# Designing a minibinder for a Streptomyces GNAT protein

The target is an acetyltransferase (GNAT) domain-containing protein from Streptomyces.

Target sequence: MERHDGLPTTEAPPTGGKESNPSVWGPTLHAVPGPPEPVLDSSWTLRPAADAAMPARRPAGRTWTVTHCGGGPPLLLHLSRVSHHPVRACYPFGAHDLAVALVLPGSAPSGEDLASRLLRQLAPALFAADARCRRIVAAPDEHDAVGRRVLAAGGFGEITEAELPDGGVVLFATERPEIADLSTALDDMPH

Starting binder: KIILIGEYTFKEAKKFLKVAKKLNKDIYVIKKDNIFLADYKDDYQYEIKKENGIYKIYYYEIE

Predicted structure:
């Protein structure tokens, strides 16, 4: 039985299987809960979808169809832990880092605005849902100008270009606001 | 717990370190042929070992 659960993501320490295979030797990482479901305001509806709904192969994770009550095209949202994502090789990831992929149908400007608005709400919602998550990343194809523009408008900053098995990407990230927390400690009213 | 993230060329390892500085400038330790990166907020650290012209990057859980 060849389950993905038997790969590097297993939490069990494989100290007994000397020189057997990589999936048995040494846990690749501590067991980390799967990605949380973000809690967005009531204008958004998230419906679970199969990972296969994503147009490209994705690491194990969670996928939703996202719609907005004001209309507009549905979006596909995929979340995974960076530890299960090829981008883990591109930067010093934290154990609870999340990778996001957002797919827009077509190229209509209303879809880009909708996607950017989703991203601006998504990152705070994910940080609120997972207190240990300090960083969220995305890795659009290097030629995906729309995806890169949407991420930038959505509050993500470009970190680096990287080469993945499927081709070149640009790595974007947004981090849990720690300096804002320090400022809030001085001005301790809003949260 | 120790995980080999991958085997890198000098250029690839240098790029990894450049990103590490951009993200985690306050926690950075260098020794001859061994480079340690730590981010105590995430309770993990990395070690880059140069062996026979290849750079191996390991991911460690910090206790």
């Amino acid at each position: 039985m060849e389950r993905h659960d038997g790969l590097p993501t297993t939490e069990a320490p494989p100290t007994g299987g000397k020189e057997s295979n990589p999936s048995v030797w040494g846990p690749t990482l501590h067991a980390v809960p799967g990605p949380p479901e973000p809690v967005l305001d009531s204008s958004w509806t998230l419906r679970p979808a199969a990972d296969a709904a994503m147009p490209a192969r994705r690491p194990a994770g969670r996928t939703w169809t996202v719609t907005h009550c004001g209309g507009g095209p549905p979006l596909l949202l995929h979340l995974s832990r960076v530890s299960h994502h090829p981008v883990r090789a591109c930067y010093p990831f934290g154990a609870h880092d999340l990778a996001v992929a957002l797919v827009l149908p077509g190229s209509a400007p209303s879809g880009e605005d909708l996607a950017s608005r989703l991203l601006r709400q998504l990152a705070p919602a994910l940080f609120a849902a997972d207190a240990r998550c300090r960083r969220i990343v995305a890795a659009p194809d290097e030629h995906d100008a729309v995806g890169r523009r949407v991420l930038a408008a959505g509050g993500f900053g470009e970190i680096t270009e990287a080469e993945l098995p499927d081709g070149g990407v640009v790595l974007f990230a947004t981090e849990r606001p720690e300096i804002a927390d320090l400022s809030t400690a001085l001005d301790d009213m809003p949260h | 717990k120790i995980i080999l993230i991958g085997e890198y060329t000098f250029k690839e390892a240098k790029k990894f370190l450049k990103v590490a500085k951009k993200l985690n400038k306050d926690i950075y330790v260098i020794k001859k042929d061994n480079i340690f990166l730590a981010d105590y907020k995430d309770d993990y650290q990395y070690e880059i070992k140069k062996e026979n012209g290849i750079y191996k990057i390991y991911y460690y859980e910090i206790e």

All structures and binding effects here are computed, not measured.

## L23F + D26S + Y40E

The binder's helix residue L23 rests on the target's Y91 and R135, while D26 and Y40 make no lasting contact. What happens when all three change?

Predicted binding is stronger, and this mutant becomes the baseline. F23 keeps the old partners and adds the target's I159, A173 and E175. Its larger ring probably fills this patch better, though the accompanying replacements may contribute.

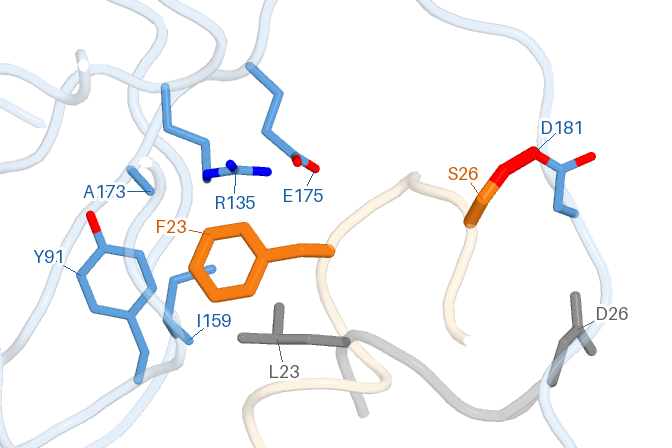
L23F and D26S near the target's Y91, R135 and I159, with old side chains gray, new ones orange and target residues blue. Each close-up shows one of several predicted models, with close polar atoms joined by dashes; some don't hold up in repeat predictions, and the text doesn't count them.

## I3E + K25L + V29I

Strand residue I3 grazes the target's R88, loop residue K25 brushes its E178 and D181, and V29 has no steady partner. Does replacing them matter?

Predicted binding is about the same, so the baseline stays. E3 forms a salt bridge with the target's R88 and L25 meets its P92, but these contacts bring no net gain.

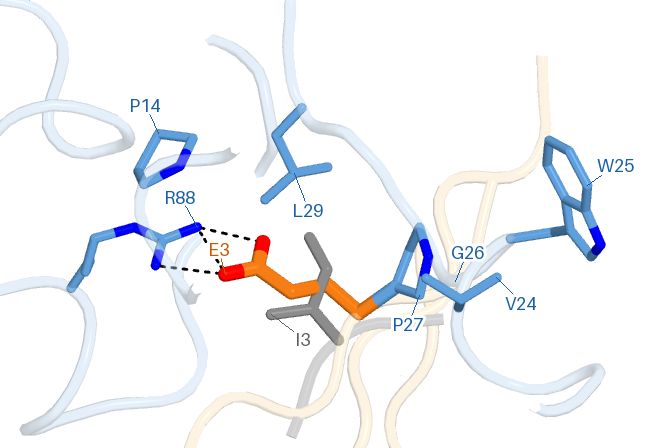
I3E beside the target's P27 and R88.

## K1M + I3V + Y59F

Strand residue Y59 lies against the target's F93, I3 skims its surface, and K1 has no stable contact. Will a more hydrophobic set help?

The mutant is predicted to bind worse. M1 reaches the target's L29, V3 stays peripheral, and F59 still meets F93. Losing the tyrosine hydroxyl may matter, but the contacts do not show why.

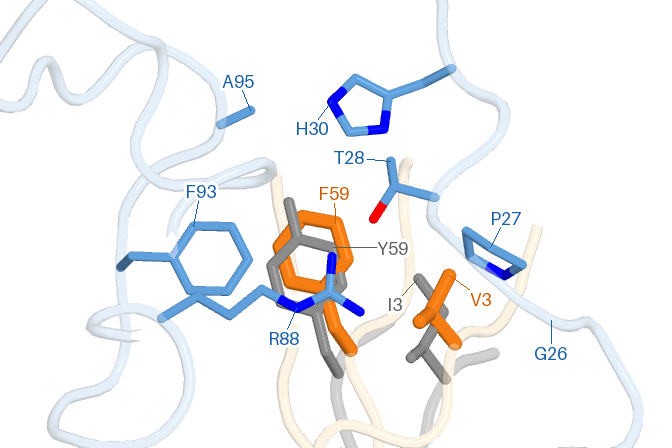
Y59F and I3V near the target's R88 and F93.

## I3T + K21L + Y59F

What if I3 and Y59 change along with K21, a helix residue touching the target's L186?

Predicted binding is much weaker. No reliable bound arrangement emerges, leaving no new contacts to inspect. Y59F is shared with the previous mutant, but has not been separated from its companions.

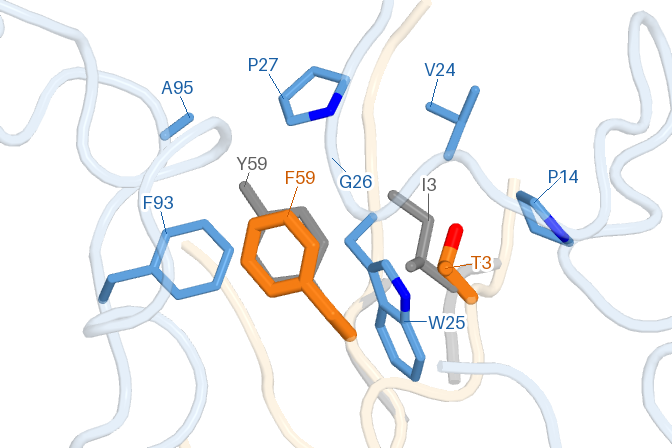
Y59F and I3T overlaid on the baseline pose, near the target's P27 and F93.

## L4Q + N24R + K31M

Loop residue N24 makes a backbone hydrogen bond with the target's E175, while L4 and K31 lack steady partners. Does arginine suit this acidic neighbor?

The modelled interaction gets weaker. R24 does form a salt bridge with E175, but the binder shifts and its Y46 stops packing against the target's F93. That loss may outweigh the new charge pair.

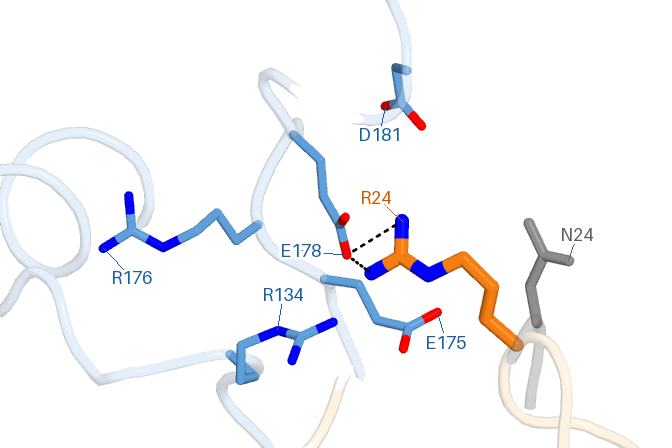
N24R near the target's E175, with the old binder overlaid on the new pose.

## Y8K + L17V + K56Y

Y8 hydrogen-bonds to the backbone of the target's A89, L17 touches its L186 and M189, and K56 has no regular contact. Can these positions change?

The combination is predicted to be severely damaging, and the binder has no convincing placement. Removing Y8's hydrogen bond or putting a shorter, branched valine in the helix could be responsible.

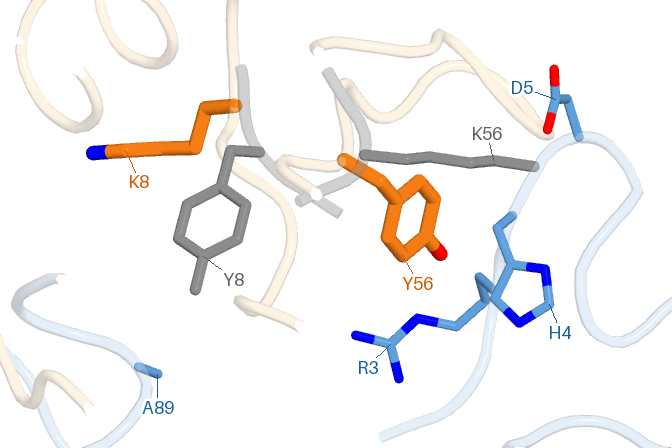
Y8K and K56Y overlaid on the baseline pose, with the target's D5 and A89.

## I5V + F10L + L17Y

I5 contacts the target's A89 and F93, F10 its M189 and H191, and L17 its L186 and M189. How does resizing these hydrophobic side chains play out?

The mutant is predicted to bind far worse, with no trustworthy complex. Shrinking two side chains while enlarging another may upset packing at the interface or within the binder.

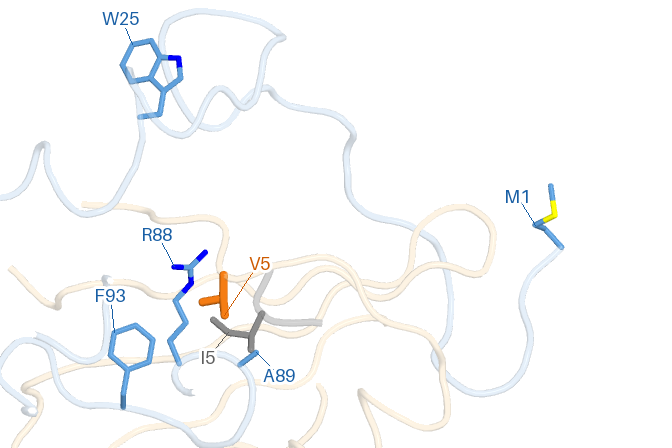
I5V near the target's A89 and F93.

## A13E + F23M + I27K

A13 touches the target's M189, F23 covers the patch around its Y91, and I27 grazes its S183. Is there room for new charges and a flexible methionine?

These replacements are predicted to impair binding greatly, and the pose becomes uncertain. Charges at formerly hydrophobic positions could be as costly as losing the ring.

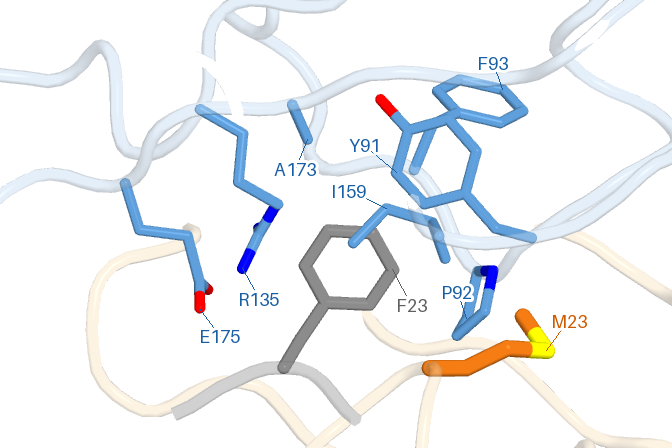
F23M overlaid on the baseline pose, among the target's Y91, R135 and I159.

## K22Y + Y44F + E51D

K22 packs against the target's I159 and hydrogen-bonds to its backbone. Y44 touches the target's F93 and G94 and hydrogen-bonds to R135, while E51 has no steady partner. How does this trio fare?

Predicted binding is weaker. Y22 keeps the packing but not the hydrogen bond, and F44 retains only G94. The lost polar contacts may contribute, as may the binder's I5 leaving the target's F93.

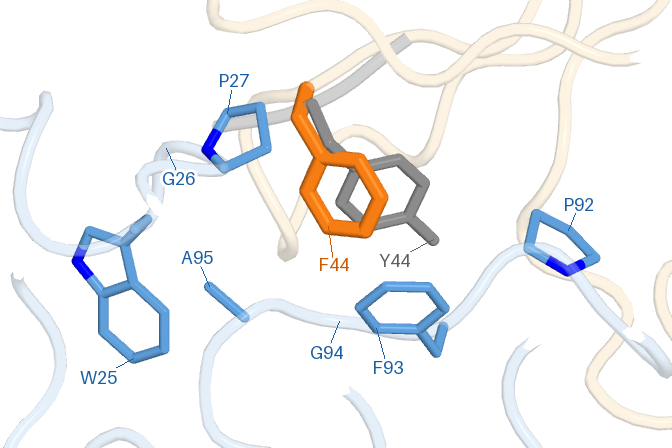
Y44F near the target's F93 and G94, with the old binder overlaid on the new pose.

## G6K + Y59F + E61K

G6 and E61 have no lasting target contact, and Y59 sits on the target's F93. What do two lysines and a phenylalanine do?

The modelled interaction gets much weaker. K61 reaches the target's T28, but F59 now only brushes F93. All three mutants containing Y59F have lost ground, which casts suspicion on it without isolating it.

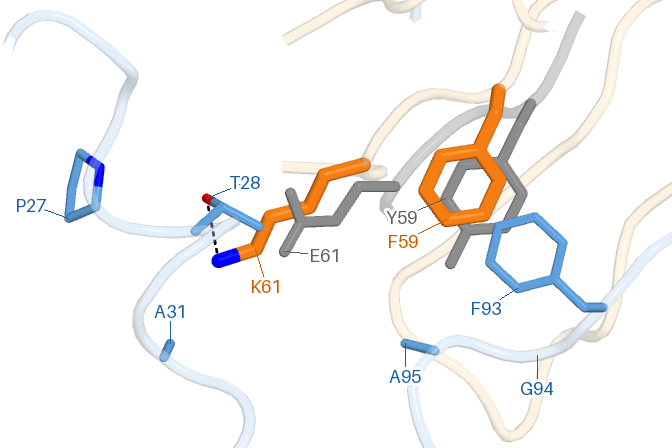
Y59F and E61K near the target's T28 and F93.

## G6S + K15V + F23L

K15 hydrogen-bonds to the backbone of the target's E161, F23 spans the Y91 patch, and G6 makes no steady contact. Can leucine return alongside two other replacements?

This mutant is predicted to bind much worse and finds no dependable pose. The starting binder docked with L23, so leucine alone is an unlikely explanation. Losing K15's hydrogen bond or G6's backbone freedom may add to the cost.

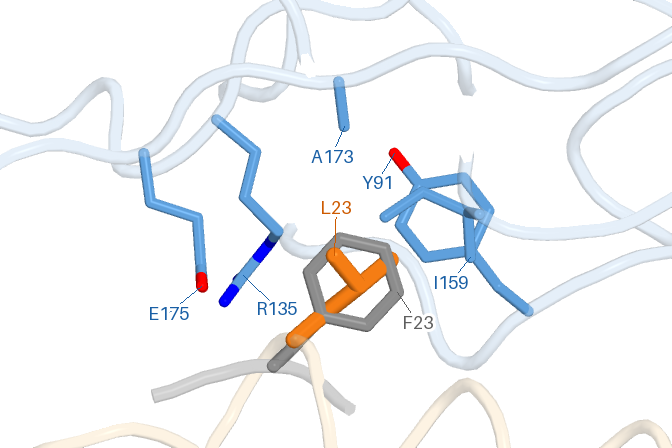
F23L overlaid on the baseline pose, near the target's Y91, I159 and A173.

## I3E + K25L + Y46H

Strand residue Y46 packs against the target's P92 and F93 and hydrogen-bonds to the F93 backbone. What happens when it changes together with the lightly engaged I3 and K25?

Predicted binding is much stronger, making this the new baseline. H46 keeps the packing without the hydrogen bond, while E3 pairs with the target's R88 and L25 meets its P92. The binder's D39 gains a salt bridge to R134, and its D42 a hydrogen bond to the A95 backbone.

I3E + K25L was neutral alongside V29I, so Y46H is the likeliest difference, at least in this company. Its smaller ring may let the binder settle more comfortably.

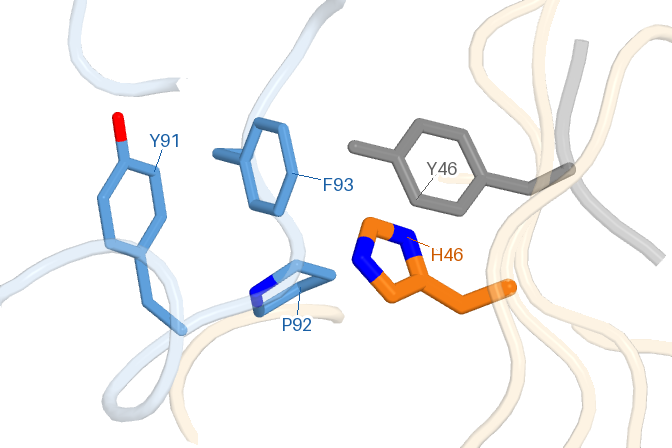
Y46H beside the target's Y91, P92 and F93.

## I5L + K22R + D39E

I5 touches the target's A89 and F93, K22 hydrogen-bonds to its E158 and I159 backbone, and D39 pairs with its R134 and R135. Are similar side chains interchangeable here?

The set is predicted to be tolerated, with no clear gain, and the baseline stays. E39 preserves the salt bridges. R22 trades its hydrogen bonds for a salt bridge to the target's E175, perhaps offsetting L5's looser packing.

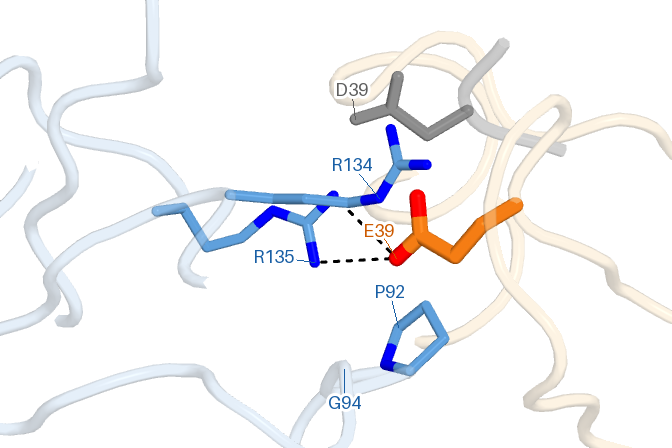
D39E beside the target's R134 and R135.

## I5L + V19I + D39S

Helix residue V19 nestles against the target's Y91, P92, I159 and T160. What if it grows, I5 again becomes leucine, and D39 gives up the charge facing the target's arginines?

The mutant is predicted to bind worse. I19 keeps the same partners, but S39 has none, and the binder's D42 and Y44 lose the target's A95. Since I5L was tolerated alongside E39, the missing charge is the leading suspect, although V19I is not cleared.

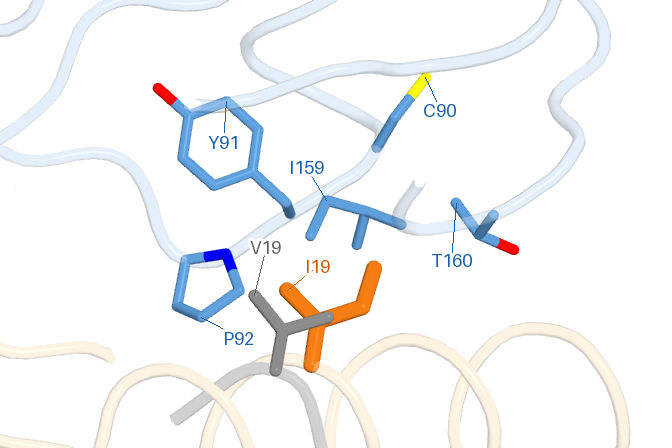
V19I among the target's Y91, P92, I159 and T160.

## E40D + K41G + D43G

In one binder loop, E40 has no steady partner, K41 leans on the target's R134, and D43 forms a salt bridge with its R132. How does trimming these side chains affect things?

The change is predicted to improve binding and is kept. The R132 bridge disappears, but D40 makes a backbone hydrogen bond with R134, and the binder's D42 packs against the target's A95. Glycines may let the loop fit better, and removing lysine may ease repulsion from the arginines.

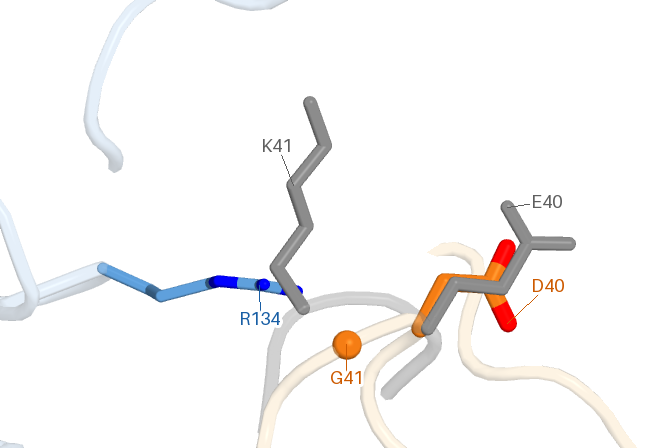
K41G and E40D near the target's R134, with the old binder overlaid on the new pose.

## The final design

This last mutant is the best overall, with a confidently modelled interface and far stronger predicted binding than the start. It carries I3E + L23F + K25L + D26S + Y40D + K41G + D43G + Y46H.

Final binder: KIELIGEYTFKEAKKFLKVAKKFNLSIYVIKKDNIFLADDGDGYQHEIKKENGIYKIYYYEIE

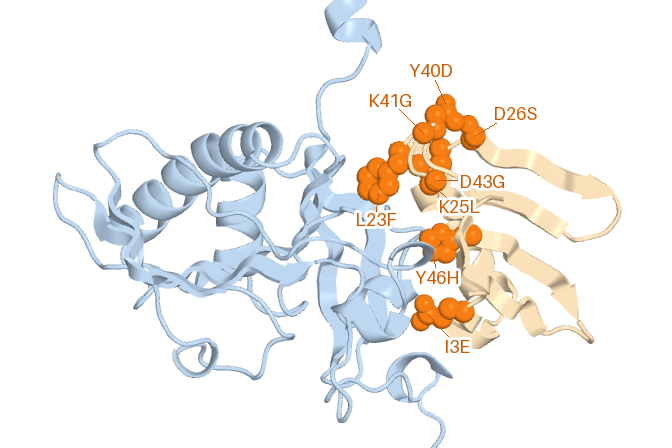
The final complex, with the target pale blue, the binder pale orange and side chains that differ from the start as orange spheres.

## What this target wants

The predictions favor hydrophobic cover over the target's A89 to F93 stretch, supplied by the binder's I5, F16, V19, L25, L37 and Y59, with a compact histidine at 46. They also favor an aromatic ring at binder position 23, reaching from the target's Y91 to I159 and A173.

Around this core, the favored designs place an acid at 39 facing the target's R134 and R135, glutamate at 3 facing R88, and small residues at 41 and 43. The binder's Y8, K15 and D42 hydrogen-bond to the target's backbone.

The predictions argue against neutralizing position 39, removing the hydroxyl of Y44 or Y59, or disturbing the hydrophobic F10, A13 and L17, although each was tested only in combination. A new salt bridge does not by itself ensure stronger predicted binding.